# Designing a minibinder against a RES/Xre antitoxin

The target is a type II RES/Xre toxin-antitoxin system antitoxin from Azospirillaceae.

Target sequence: MGRAAARLGGDSAFSTPIRIPADLVRLVTSGFPLASVEALCRTTLSVEELHRLVIPKRTLAHRKARGEPLSPEESDRALRIARIAALADDVFADVGAATQWLRRPTRALDGRAPLDLLASEAGAAIVEDLLMRIAHGIAA

Starting binder: GEESAADEFIRLVEKFRADPSSAGGKKERFRELYEALYVNPTPESRAEVERLLAERAKNDPNYDPELDEELIYLSYEAHYNKTMRAIERAEQ

This is the structural model for those sequences.
Amino acid sequence: MGRAAARLGGDSAFSTPIRIPADLVRLVTSGFPLASVEALCRTTLSVEELHRLVIPKRTLAHRKARGEPLSPEESDRALRIARIAALADDVFADVGAATQWLRRPTRALDGRAPLDLLASEAGAAIVEDLLMRIAHGIAA
Amino acid sequence: GEESAADEFIRLVEKFRADPSSAGGKKERFRELYEALYVNPTPESRAEVERLLAERAKNDPNYDPELDEELIYLSYEAHYNKTMRAIERAEQ
């Protein structure tokens, strides 16, 4: 659980301690600090992926110029990606394998990469289900 | 009769997750199974996967073997990595 918060910058980015998943959910309503965007780029997404999946480039520049946090919708996208990336780490138990899988076109997703489905909550639910099936696949 | 590479792999996953310190000298065998099942699949291991898919298809007319095949290979990778991580932590 702290793995999702760490991808968003943890105590370095958030002034309020994040101890449980509900702490992050509450922070979505207030909007994540822009430091979370920087952390997500360091830990999880390329700059291109960030602008495609979380916040467009022009919008981010506007937020920076005005000292504004992410919107609740943008924060929800960031949280979704951080949570799924952390889950993939847990399932594959290897950061390289998880990173590669998230970007690998896959038959289960009609040739799309799992990361590309994270643009929506419905897509994230599909990816999460797929990760659970992989975790429980051929072994007990 | 004879235990297949996939069956042995699964058995070792279950054993080493329940007791990572039990790996001992079987760690190398476990790596060899992973090599034969996933990294460089042998004709025998590929045939075994195909038999598994065929058996699963008998029980489900809506079964998608291409999807399940992909998930099987991903599951080999996931379980291997997680089991090796547990073994390595126990060795510290």

All structures and binding effects here are computed, not measured, and may be mistaken.

## Mutant 1: I72V/S75R

Q: In the starting binder, our reference, I72 grazes target I138, while S75 rests against it and hydrogen-bonds to the target backbone at I134 and I138. Is I72V/S75R bad news for binding?

A: Yes, predicted binding is far worse, and no reliable pose emerges. Arginine may be too bulky for serine's close approach to the backbone, though both substitutions could contribute.

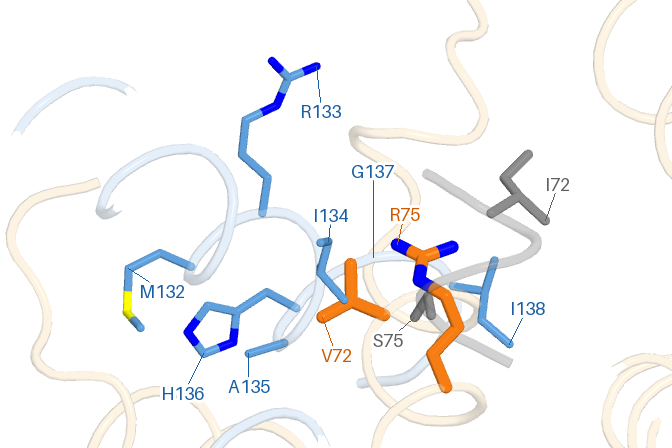
I72V/S75R laid onto the reference pose near target I134 and I138, with old side chains gray, new ones orange and target residues blue. The close-ups each come from a single predicted structure, whose polar contacts are dashed; some don't hold up in repeat predictions, and the text doesn't count them.

## Mutant 2: R56Q/E66Q

Q: Binder R56 and E66 lightly touch target G137 and R107, respectively. Would ordering R56Q/E66Q give a better binder?

A: No, an equivalent one is predicted. Q56 has no lasting target contact, while Q66 lies against R107 and hydrogen-bonds to it. Neither original charge seems essential.

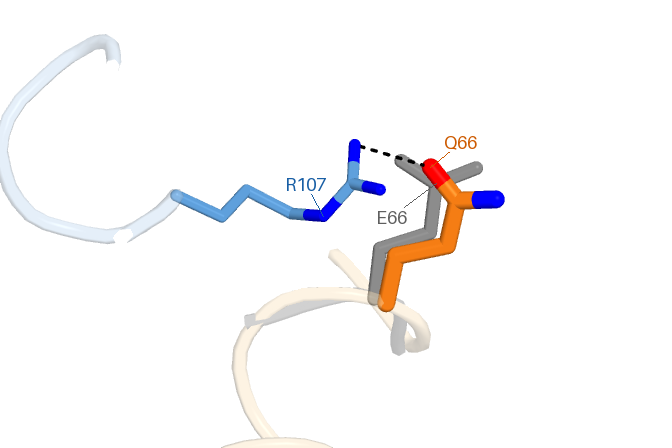
E66Q beside target R107.

## Mutant 3: I10L/N81S

Q: Binder I10, in helix 1, touches target I138, and N81, in helix 4, meets target A93 and D94. What happens with I10L/N81S?

A: Predicted binding weakens. L10 still meets I138, but S81 shifts to target F92, whose backbone now hydrogen-bonds to binder S81 and K82. Binder L74 loses target W101. The new bonds may not repay the lost packing.

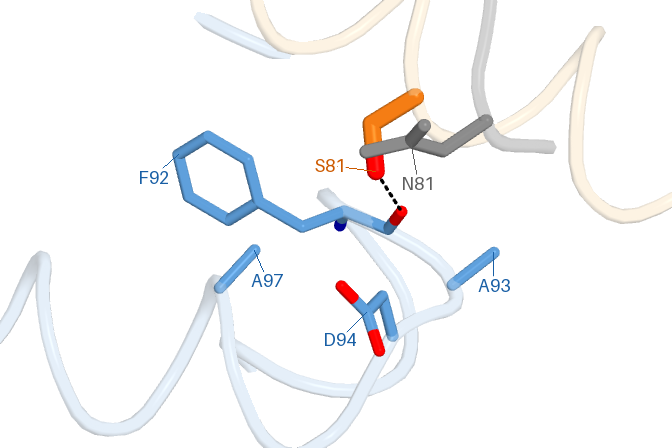
N81S near target F92, A93 and D94.

## Mutant 4: E14L/E66F

Q: Binder E14 has no stable target contact, and E66 brushes target R107. Does E14L/E66F hurt binding?

A: Yes, severely in the prediction, which finds no dependable pose. Replacing two charges with hydrophobic groups may be unfavorable at such peripheral sites, but the blame cannot be divided.

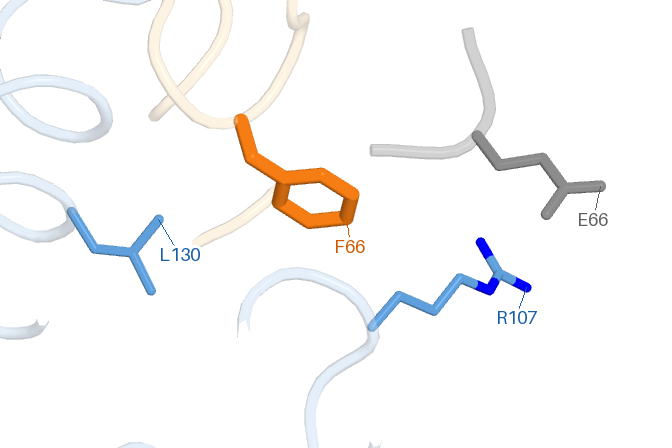
E66F laid onto the reference pose near target R107 and L130.

## Mutant 5: I72V/K82Y

Q: Binder I72 skims target I138, while K82 lies against target A93 and hydrogen-bonds to the D90 backbone. Would I72V/K82Y be a better binder to order?

A: No, a worse one is expected. V72 still skims I138, and Y82 keeps A93 but loses D90, while binder H79 gains packing against target A135. The ring may fit poorly. Since a pose survives with I72V here, S75R looks the likelier problem in mutant 1.

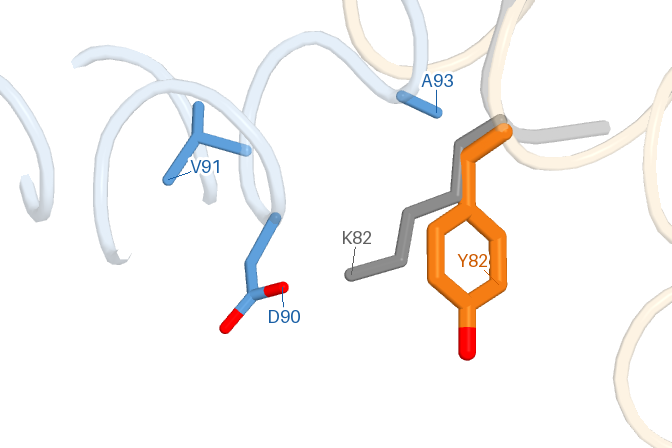
K82Y near target D90, V91 and A93.

## Mutant 6: K82W

Q: What happens if K82W alone replaces the lysine that meets target D90 and A93?

A: Modelled binding gets weaker. Like tyrosine, tryptophan keeps A93 and loses the D90 hydrogen bond. This isolated substitution suggests that large aromatic rings do not suit the site.

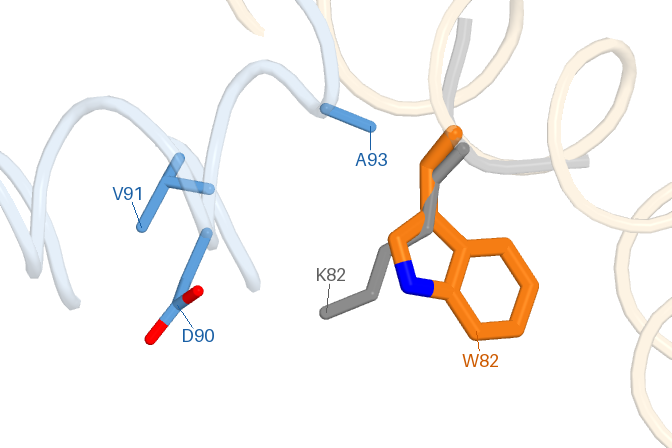
K82W near target D90, V91 and A93.

## Mutant 7: L74N

Q: Binder L74, in helix 4, nestles against target F92, W101 and I134. Is L74N bad news?

A: No, it is predicted to be good news, and this mutant becomes the reference. N74 gives up both aromatic contacts, keeps I134 and hydrogen-bonds to target R104. Binder L67 also picks up target R107. Despite its hydrophobic neighbors, a site within reach of arginine may suit a small polar amide.

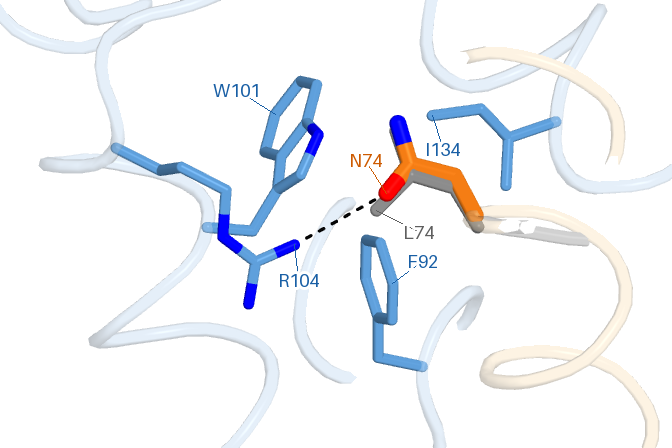
L74N among target F92, W101, R104 and I134.

## Mutant 8: K82N

Q: In the new reference, binder K82 forms a salt bridge with target D90 and touches A93. Would ordering K82N give a better binder?

A: No, the prediction is a worse one. N82 keeps only A93, which binder R85 now also leans on, and binder S75 loses its bond to the target I138 backbone. Asparagine's low helix propensity might matter, but the contacts do not settle the cause.

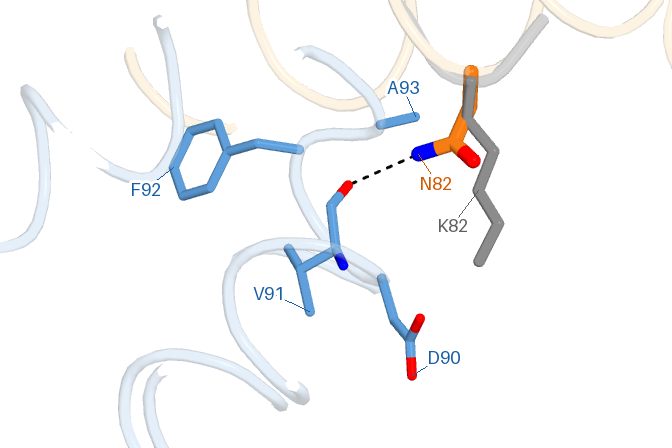
K82N near target D90, F92 and A93.

## Mutant 9: R85K

Q: Binder R85, further along helix 4, hydrogen-bonds to the backbone of target A93. What happens with R85K?

A: Predicted binding is roughly unchanged. K85 keeps the positive charge but only grazes A93, so this outlying hydrogen bond probably contributes little.

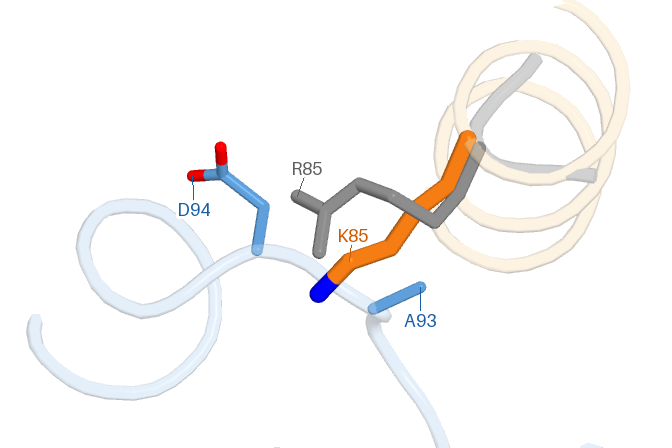
R85K near target A93 and D94.

## Mutant 10: E66N

Q: Binder E66 makes only glancing contact with target R107. Is E66N bad for binding?

A: No, the prediction is neither good nor bad. N66 settles against R107. As with glutamine in mutant 2, a neutral polar residue seems to serve as well as glutamate.

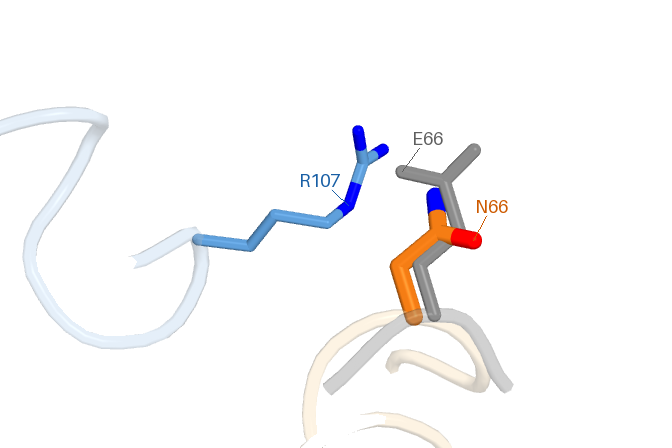
E66N beside target R107.

## Mutant 11: K82A

Q: Binder K82 still pairs with target D90 and rests on A93. Would ordering K82A give a better binder?

A: No, an equivalent one is expected. A82 hardly reaches A93 and has no salt bridge. As with K82N, binder R85 leans on A93 and S75 loses its bond to target I138, so contacts do not explain the different outcomes. The salt bridge appears dispensable, perhaps when the replacement is small and favors a helix.

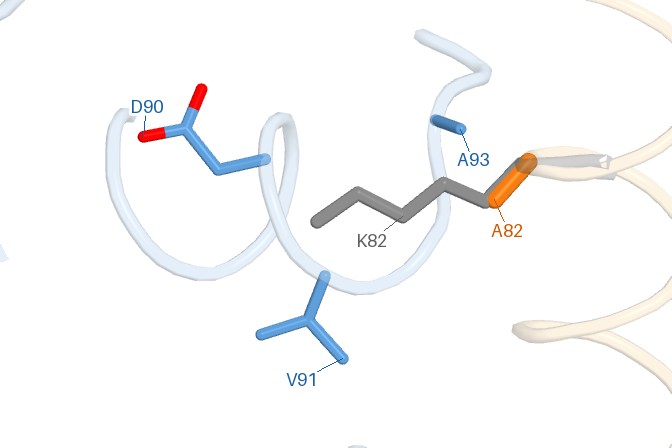
K82A near target D90, V91 and A93.

## Mutant 12: N74G/N81E

Q: Binder N74 hydrogen-bonds to target R104 and touches I134. Binder N81 hydrogen-bonds to the target F92 backbone and meets A93 and D94. What happens with N74G/N81E?

A: Predicted binding falls sharply, leaving no convincing pose. Glycine may loosen helix 4, and glutamate may be repelled by D94. Either or both could be responsible.

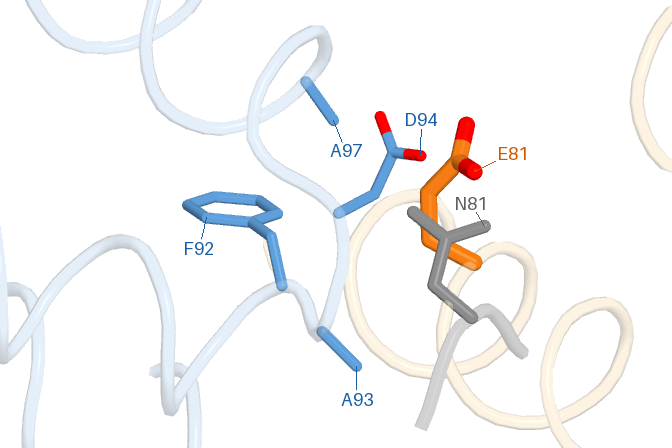
N81E near target F92, A93 and D94.

## Mutant 13: A47E/E77R

Q: Binder A47, in helix 3, has no persistent target contact. Binder E77 touches target F92 and forms a salt bridge with R104. Is A47E/E77R bad news?

A: Yes, weaker binding is predicted. E47 makes no steady contact either, and R77 moves to target A97. Binder L67 trades target R107 for L130, and binder D68 pairs with target R133, while binder E70 loses its T106 packing and R107 backbone bond. Repulsion from R104 plausibly shifts the helix, although E77R is not tested alone.

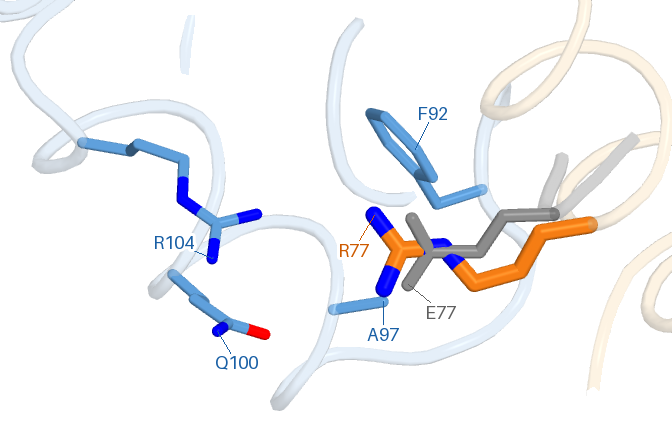
E77R near target F92, A97 and R104.

## Mutant 14: I10V/H79N

Q: Binder I10 and H79 both touch target I138, and H79 hydrogen-bonds to the A135 backbone. Would ordering I10V/H79N give a better binder?

A: Yes, a better one is predicted, and it becomes the reference. V10 and N79 preserve those contacts. Binder S75 trades packing against target I138 for I134 and gains a bond to the G137 backbone. Binder R85 rests on target A93, while N74 loses its bond to target R104. Smaller side chains may let the target's tail settle closer, but neither substitution can be credited alone.

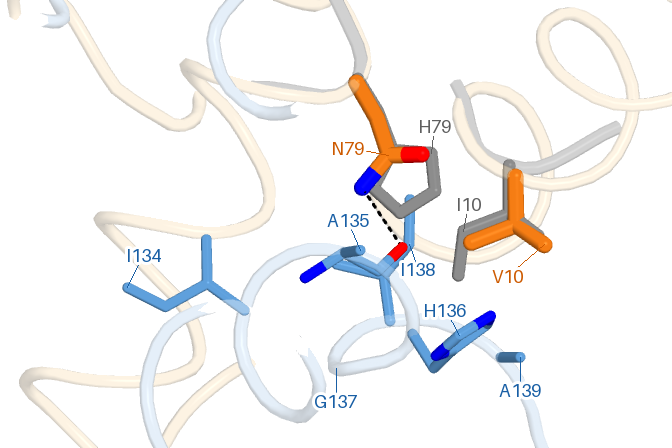
I10V/H79N around target A135, G137 and I138.

## Mutant 15: L71V/S75T

Q: Binder L71 lies against target R133 and I134. Binder S75 touches target I134 and G137 and hydrogen-bonds to the backbone there and at I138. What happens with L71V/S75T?

A: Modelled binding gets far weaker. V71 keeps only R133, and T75 touches G137 and I138 without any of those bonds. Binder R56 loses a bond to G137 and nears the like-charged R133, while binder E70 lets go of target R107. Two β-branched side chains may fit this snug stretch poorly.

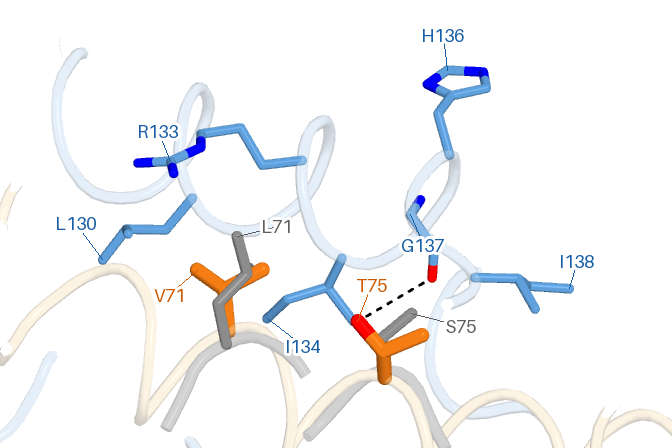
L71V/S75T near target R133, I134, G137 and I138.

## Mutant 16: L67A

Q: Binder L67, early in helix 4, sits against target R107 and A108. Does L67A harm binding?

A: No, predicted binding improves, making this the reference. A67 retains both contacts, and binder loop residue D64 gains a salt bridge with R107, though binder R56 loses its bond to target G137. Removing bulk probably gives R107 room to reach the aspartate.

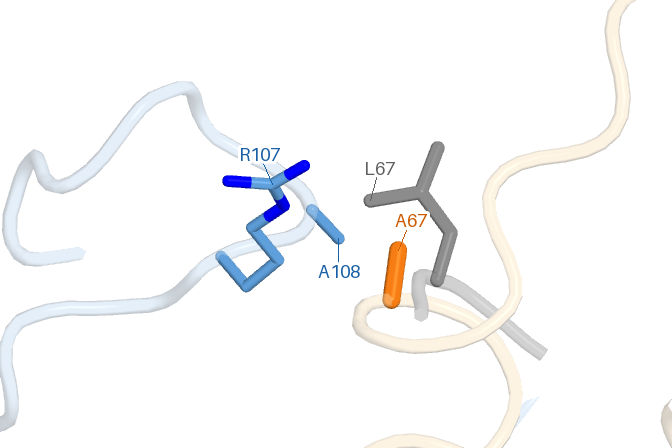
L67A beside target R107 and A108.

## The best design

The best design carries I10V/L67A/L74N/H79N. It is predicted to bind far better than the starting binder, with a confidently modelled interface.

Final binder: GEESAADEFVRLVEKFRADPSSAGGKKERFRELYEALYVNPTPESRAEVERLLAERAKNDPNYDPEADEELIYNSYEANYNKTMRAIERAEQ

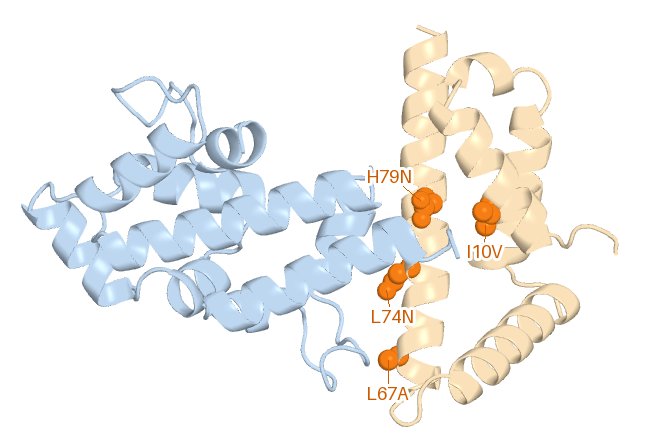
The whole final complex, with the target pale blue, the binder pale orange and the side chains that differ from the start as orange spheres.

## What this target wants

The predictions favor a binder whose helix 4 carries the interface with mostly compact side chains. At one end, alanine at 67 and acidic D64, E66 and E70 surround target R107, although 66 also accepts an amide. In the middle, binder L71 and N74 meet target I134, with asparagine preferred over leucine at 74. Binder S75 and N79 hydrogen-bond to the backbone of the target's tail, while hydrophobic F9, V10 and V13 from helix 1 join Y76 around target I138.

At the other end, binder E77, A78 and N81 meet target F92. Position 82 accepts lysine or alanine, and 85 arginine or lysine.

The predictions disfavor aromatic residues or asparagine at 82. Evidence from paired substitutions also cautions against enlarging S75, shortening L71, placing glycine at 74, reversing the charge at 77, putting serine or glutamate at 81, and making 14 and 66 hydrophobic.